# Fitting a nanobody to a DUF2185 protein

The surface this nanobody covers is a patch of strands bearing aromatic and aliphatic side chains, bordered by loops and short helices rich in acidic residues. It belongs to a DUF2185 domain-containing protein from the Bacteroidota/Chlorobiota group.

Target sequence: MEFKFKDSKNTACFVCNHIFDKSKSVLYVTHDSDGYWQFLCGEDHHTEDDIKVISLLQAVQLDNTINDLYEMPLNVGAERKSITEKWEPFKMND

Starting nanobody: DVQLVESGGGLVQAGGSLRLSCAASGFPIEKHAFYWGRQAPGKGREWVSDINTSDSNNYYASSVKGRFTISRDNAKNTLYLQMNNLKPEDTALYYCVKVQLTGVRRIKPVWGQGTQVTVSS

Modelled complex:
């Protein structure tokens, strides 16, 4: 499994349970100013209990298409409508 | 104002034990999700353990499962991480984190400052 990120493999990442159990694909990504990543399915009904913290290596193992975002800078996010569509970047307002 | 302050770190020989505390202020800790993470020098942050809004669902990284136990004491407004059979690879800055959602698509965690654990061989 290829790991394209320059971040440490142990970098903290937040994922929702849908990504963690592989029931859905990553559709919403952020790279926060604190250096952590967020990889979510894009649905609107998550709670605190739906969130898992894993390593960046584990996130790549769950969905290797996130490797396409390896150059995404801090304070930027990316969103797509499906796994077959292009990532659309956005600046984070936080 | 929400604040998390870790304590209980120190120098310990391999095979030893430590109990870390995370004292919360500005809010009651019951019915919130928290986790412990750690960061070795020059490395990224690593997930160690989490505790859900109910105390019945505790999770552990494979590298610490069976050795570490997460818990909370609502009366003392404090989270704990009991660490047994410590190994040199457990050396890191340990921090607690309150999981906090800003809307439905964004996690904005509240980080503690951390407490240093050093395990000598």
């Amino acid at each position: 499994m290829e790991f394209k990120f320059k971040d440490s493999k142990n970098t903290a990442c937040f994922v929702c349970n849908h990504i963690f159990d592989k029931s859905k694909s990553v559709l919403y990504v952020t790279h926060d100013s604190d250096g952590y990543w967020q990889f979510l399915c894009g649905e609107d009904h998550h709670t605190e209990d739906d969130i898992k913290v894993i390593s960046l290596l584990q996130a790549v193992q769950l969905d290797n298409t996130i490797n396409d975002l390896y150059e995404m800078p801090l304070n930027v996010g990316a969103e797509r409508k499906s796994i077959t569509e292009k990532w659309e970047p956005f600046k984070m307002n936080d | 104002d929400v604040q998390l302050v870790e304590s209980g770190g120190g120098l310990v020989q391999a095979g030893g034990s430590l109990r870390l505390s995370c004292a919360a202020s500005g809010f009651p800790i019951e019915k919130h999700a928290f986790y412990w993470g750690r960061q070795a020098p020059g490395k990224g942050r690593e997930w160690v353990s989490d505790i859900n809004t109910s105390d019945s669902n505790n999770y552990y990284a494979s590298s610490v499962k069976g050795r570490f136990t997460i818990s909370r004491d609502n009366a003392k407004n404090t989270l704990y991480l009991q660490m047994n059979n410590l190994k040199p690879e457990d050396t890191a800055l340990y921090y607690c984190v309150k999981v906090q959602l800003t809307g439905v698509r964004r996690i904005k965690p509240v980080w503690g400052q951390g407490t240093q654990v050093t395990v000598s061989s």

All structures and binding effects here are predictions, not experimental results. Numbering runs sequentially along each chain, without an antibody scheme. Each step makes replacements in the incumbent, the best binder so far.

## V99N+I107H+P109L

What happens when CDR3 takes on more polar side chains? V99N+I107H+P109L is predicted to be deleterious. In the incumbent, V99 rests on target I51, I107 on target F14, Q38, L40 and I51, and P109 on target F14 and Y36. The variant cannot be placed reliably, perhaps because polar groups suit this greasy patch poorly.

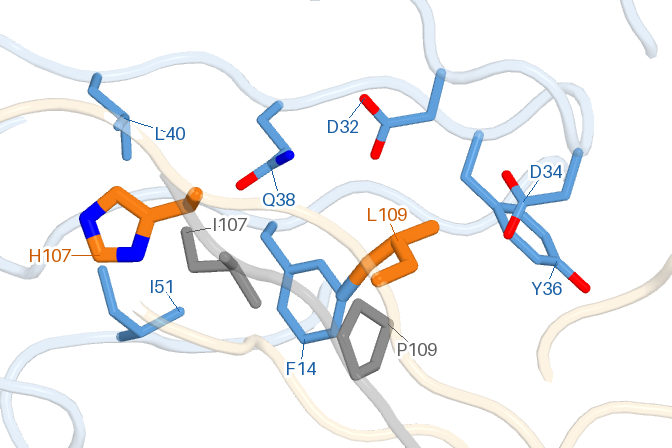
I107H and P109L near target F14, Y36 and Q38, with old side chains gray, new ones orange and target residues blue. Each close-up shows one of several predicted models, with close polar atoms joined by dashes; the discussion ignores those that don't recur across predictions.

## A33L+S54Y+I107M

Is there room for longer side chains? A33L+S54Y+I107M is a predicted gain and becomes the incumbent. Where A33 touched target E48, L33 lies against target I51, K52 and V53, plausibly burying more nonpolar surface. Y54 grazes target N17 and K52, while M107 keeps isoleucine's packing partners. Binder T53 lets go of target D49.

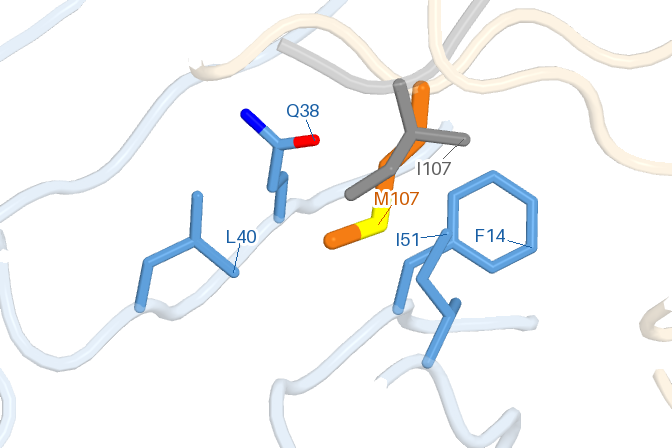
I107M beside target F14, Q38, L40 and I51.

## Y54K+L101F

Would a lysine and a new ring suit the acidic rim? Y54K+L101F is less likely to bind, by the model. Position 54 shifts from target N17 and K52 to D49. F101 adds target I51 but lacks leucine's backbone hydrogen bond to target E48, which may outweigh the extra packing.

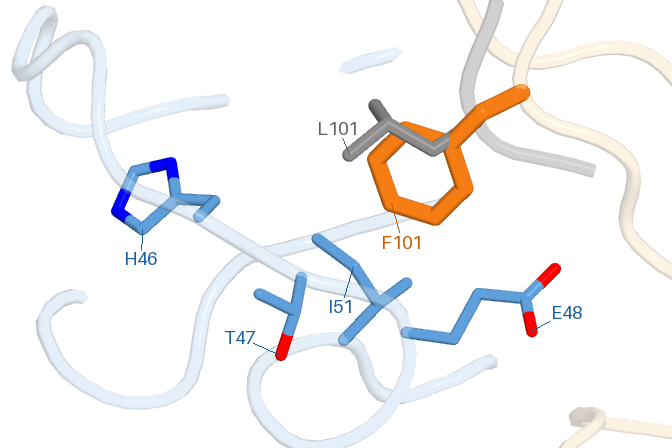
L101F beside target H46, T47, E48 and I51.

## Y59L+R106K

Can leucine stand in for tyrosine, and lysine for arginine? Y59L+R106K brings a large predicted loss, with no dependable pose. Binder Y59 had rested on target F20, while R106 engaged target M92 and N93 and formed a salt bridge with D94. Lysine keeps the charge, so the missing guanidinium group or the lost ring may be responsible.

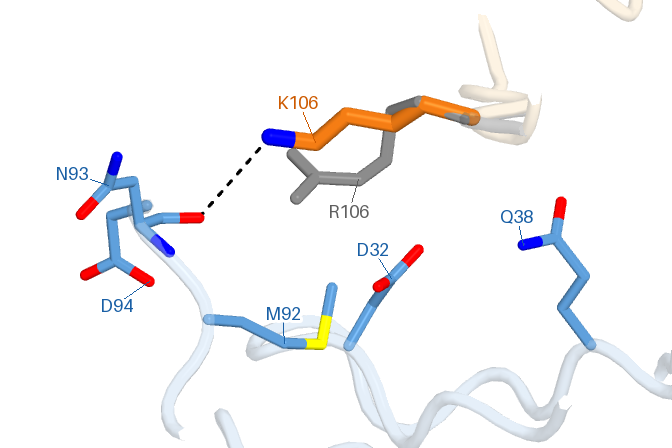
R106K near target D32, M92, N93 and D94.

## Y35V+R105I+M107L

How do branched aliphatic side chains fare? Y35V+R105I+M107L is predicted to be strongly deleterious. In the incumbent, Y35 covers target F14 and V53, M107 also meets F14, and R105 pairs with target D44 and E79. No trustworthy pose emerges, so poorer coverage of F14 is only a possible cause.

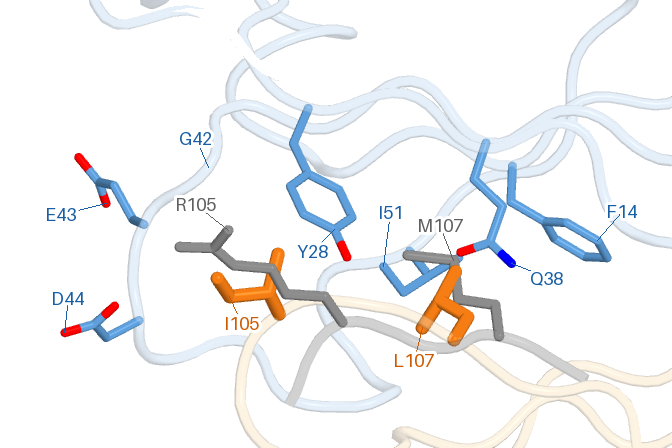
R105I and M107L near target F14, Y28, Q38 and D44.

## S56G+V104T

What comes of removing a hydroxyl in CDR2 and adding one in CDR3? S56G+V104T is predicted to be beneficial and is carried forward. V104 merely leaned on target D44. Threonine, similar in size, hydrogen-bonds to that residue's backbone, touches target H45, and bonds through its own backbone to target H46. Position 56 has no lasting contact either way, making T104 the likelier contributor.

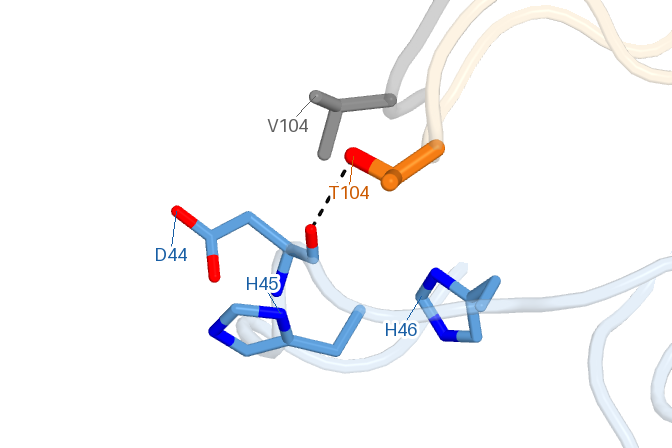
V104T beside target D44, H45 and H46.

## H32F+D50S+Y54L

What if CDR1 and CDR2 become less polar? H32F+D50S+Y54L is far less likely to bind, by the model. F32 touches target E48 but cannot make histidine's hydrogen bond. S50 hardly reaches target V53, and L54 leaves target N17 and K52 for D49. Binder R45 also loses its backbone pairing with target A12, suggesting a wider shift.

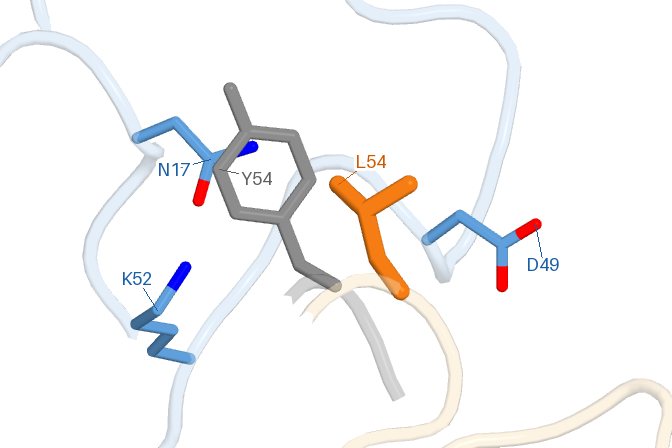
Y54L near target N17, D49 and K52.

## L101F+M107I

Does phenylalanine at 101 go well with the original isoleucine at 107? L101F+M107I is a predicted loss. F101 trades target E48 for I51, and I107 drops target L40 while gaining a backbone bond to Y36. Nearby, binder T104 loses its hold on target H45 and H46, so the loop may sit less well.

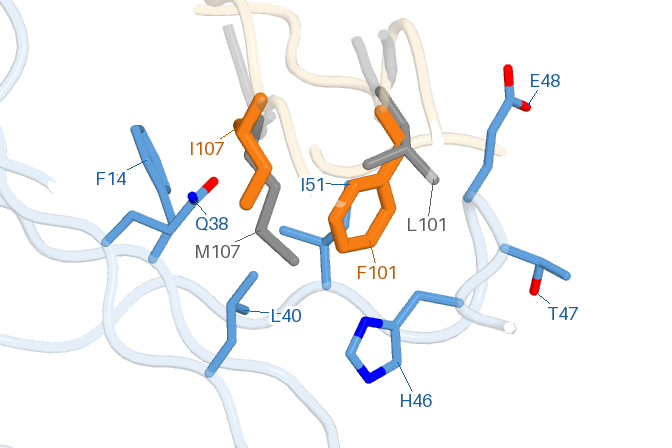
M107I and L101F near target F14, L40, T47 and I51.

## N52Q+V99I+T104H

Can these contacts take more bulk? For N52Q+V99I+T104H, the predicted loss is large. Q52 only brushes target K52, on which asparagine rested, and I99 keeps target F14 but loses I51. H104 touches target D44 without threonine's hydrogen bonds. Larger residues making poorer contact suggest crowding.

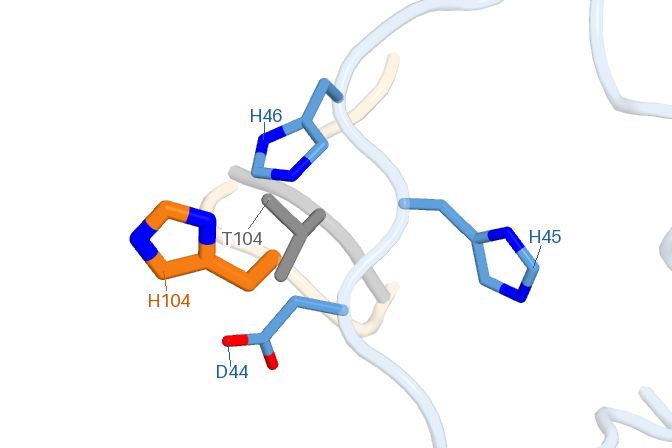
T104H beside target D44, H45 and H46.

## T53R+R105M

What if CDR2 gains an arginine while CDR3 gives one up? T53R+R105M is more likely to bind, by the model, and becomes the incumbent. R53 hydrogen-bonds to the backbone of target E48, where threonine had no stable partner. M105 gives up the salt bridge to target E79 but lies along target Y28, L40, G42 and D44, so a long side chain may suffice there without charge. Binder D50 also gains a salt bridge to target K52.

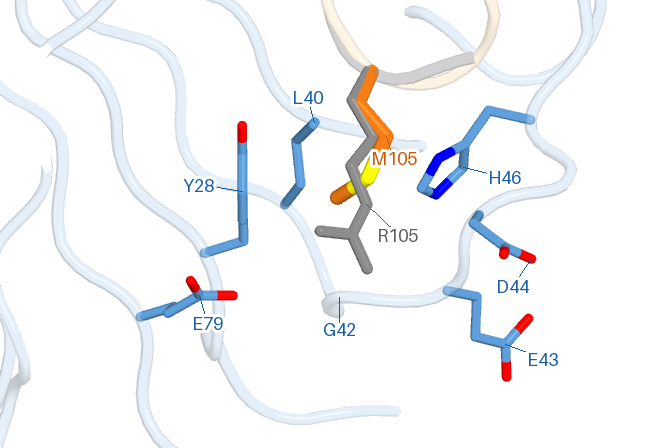
R105M near target Y28, L40, D44 and E79.

## L33G+R106M

Does the neighbouring arginine accept methionine, alongside a glycine in CDR1? L33G+R106M is predicted to be strongly deleterious and yields no reliable pose. Glycine cannot reproduce leucine's packing on target I51, K52 and V53, nor can methionine form the salt bridges to target D32 and D94. Either could explain the result.

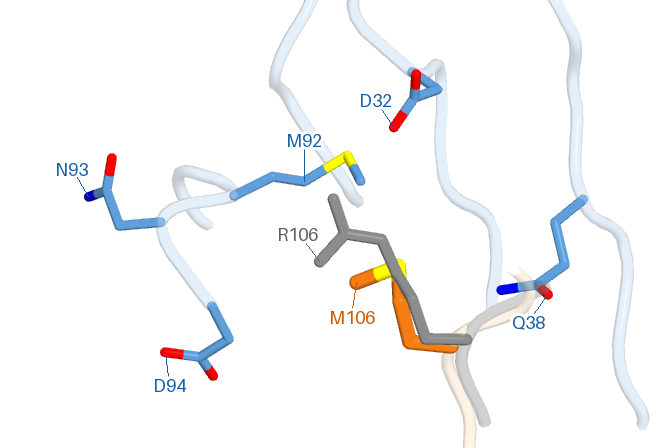
R106M near target D32, M92, N93 and D94.

## Y54L+Y59T

How does CDR2 manage without these rings? Y54L+Y59T gives a predicted loss. L54 leaves target N17 and only skims K52, while T59 no longer reaches target F20 or K52. Binder D50 and N52 also lose their hold on target K52, suggesting that a ring helps organize this cluster.

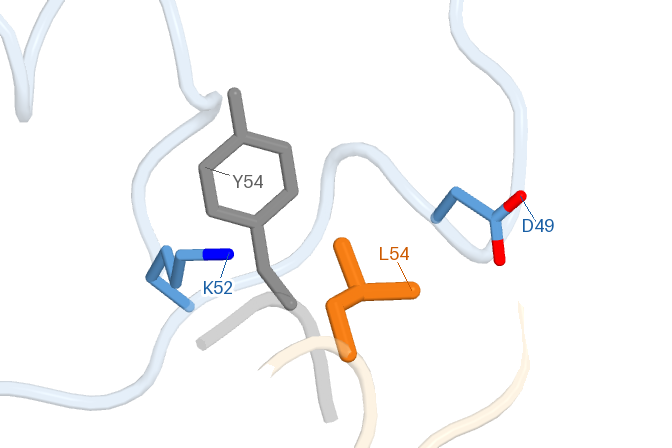
Y54L near target D49 and K52, with the old binder laid onto the new pose.

## T104V+M105R

What does restoring the starting residues here do? T104V+M105R is less likely to bind, by the model. R105 forms salt bridges with target D44 and E79, but V104 keeps only its packing on D44, and binder D50 parts from target K52. The recovered charge pairs apparently do not repay those losses.

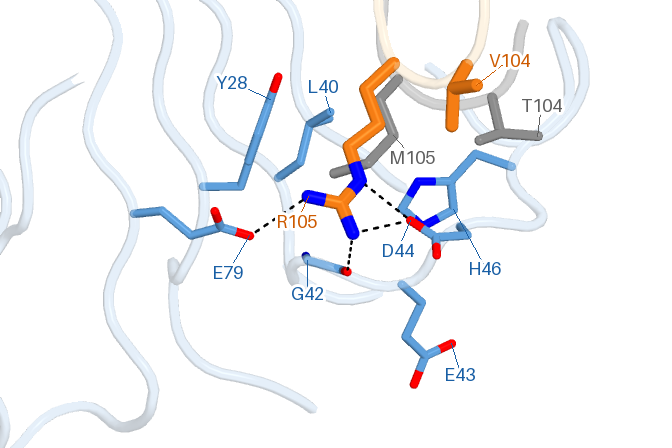
M105R and T104V near target Y28, D44, H46 and E79.

## R53N+R106N+P109N

Can asparagine serve at all these sites? R53N+R106N+P109N is a large predicted loss, and its placement is uncertain. Short and neutral, asparagine probably cannot match the reach of R53 to target E48, the pairing of R106 with target D32 and D94, or the rigid fit of P109 against target F14 and Y36.

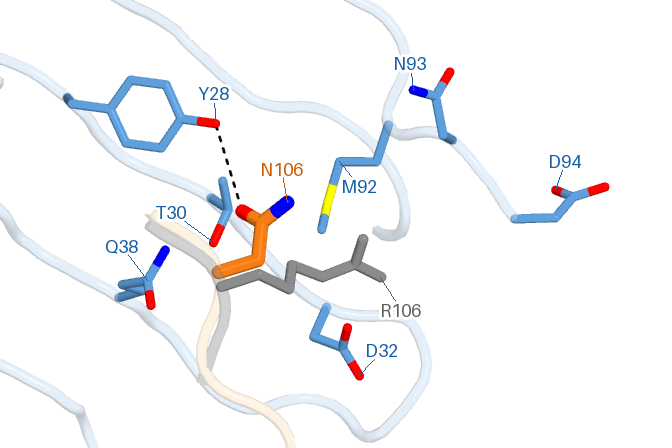
R106N near target D32, M92, N93 and D94.

## Y54K+L101F+K108R

How does extra positive charge combine with a ring at 101? Y54K+L101F+K108R is far less likely to bind, by the model. K54 loosens on target N17, R108 merely grazes target Y36 and D94, and F101 lacks the backbone bond to target E48. Binder R45 and D50 also lose polar contacts, so the cost may be spread across the interface.

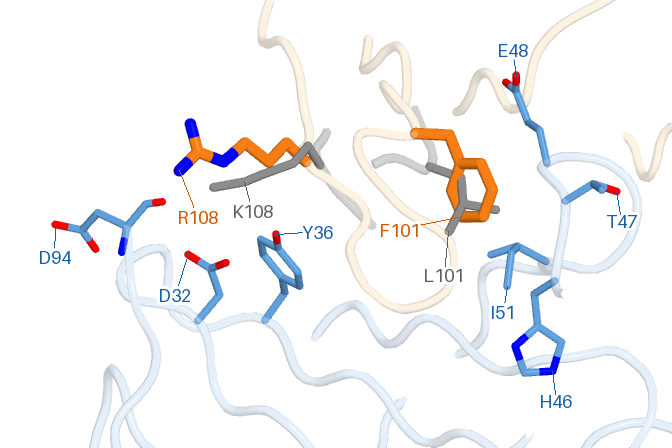
L101F and K108R near target Y36, E48, I51 and D94.

## Y35I+Y59L+P109Y

What if aromatic bulk moves into CDR3? Y35I+Y59L+P109Y is predicted to be strongly deleterious, with no credible pose. It removes the rings that lay on target F14 and V53 and on target F20 and K52. Tyrosine may also be too large for proline's place against target F14 and Y36.

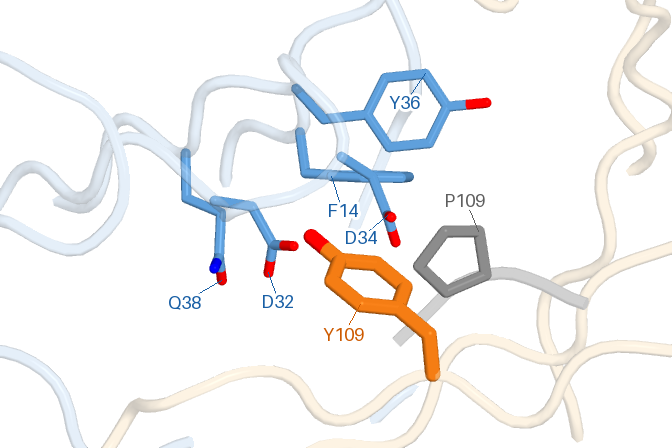
P109Y near target F14, D34 and Y36.

## M105R+M107L

Are the CDR3 methionines interchangeable with other side chains? M105R+M107L produces a large predicted loss. R105 exchanges packing on target L40 and G42 for salt bridges to D44 and E79, while L107 retains methionine's partners. Binder D50 and Y59 release target K52, and binder V99 releases target I51. The local contacts alone hardly explain the size of the effect.

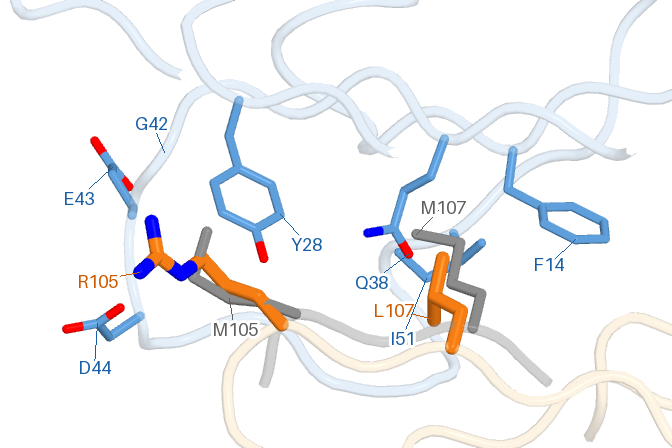
M105R and M107L near target F14, Y28, Q38 and D44.

## N52G+V99I

What follows from trimming one side chain and enlarging another? N52G+V99I is much less likely to bind, by the model, and cannot be positioned with confidence. Glycine removes the side chain that met target K52, and isoleucine may overfill valine's space against target F14 and I51.

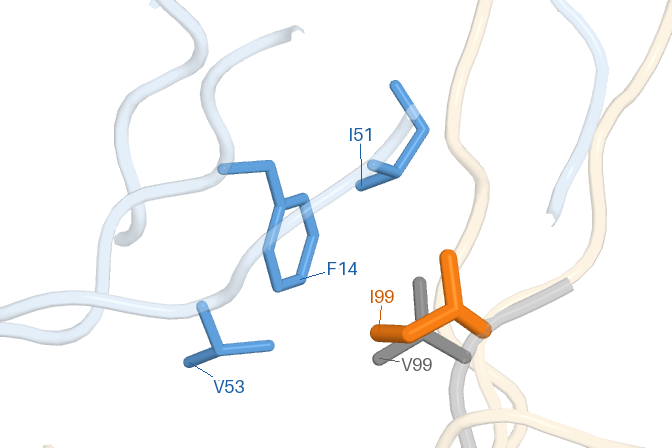
V99I near target F14, I51 and V53.

## A33L+T53R+S54Y+S56G+V104T+R105M+I107M

The best design carries these replacements. By the model, it is far more likely to bind than the start, and its predicted interface is moderately confident.

Final nanobody: DVQLVESGGGLVQAGGSLRLSCAASGFPIEKHLFYWGRQAPGKGREWVSDINRYDGNNYYASSVKGRFTISRDNAKNTLYLQMNNLKPEDTALYYCVKVQLTGTMRMKPVWGQGTQVTVSS

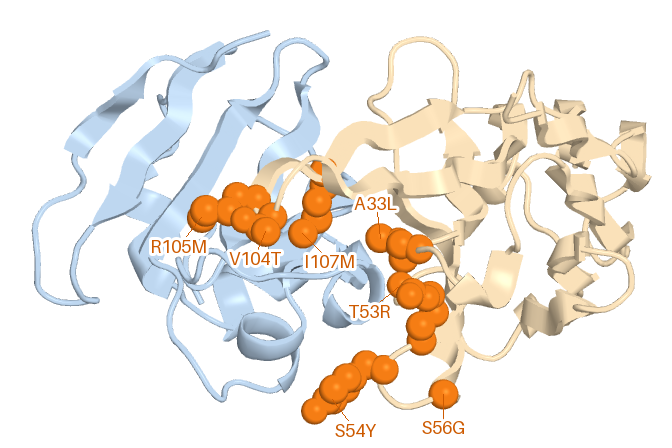
The final complex, with the target pale blue, the binder pale orange and side chains that differ from the start as orange spheres.

What, then, does this target want? Replacements always come in groups here, so preferences at single positions are inferences. The predictions favor nonpolar cover over target F14, I51 and V53, supplied by binder L33, Y35, V99, M107 and P109, with framework W47 alongside. In CDR3 they favor leucine at 101, a small hydrogen-bonding residue at 104, a long uncharged one at 105, and arginine at 106 facing target D32 and D94. In CDR2 they favor rings at 54 and 59, arginine at 53, and D50 and N52 against target K52.

They disfavor combinations that add bulk at binder positions 99, 101 or 109, strip the contacting tyrosines, or replace R106. Although the target is acidic, extra positive charge brings no dependable predicted gain, especially when packing or hydrogen bonds are lost along the way.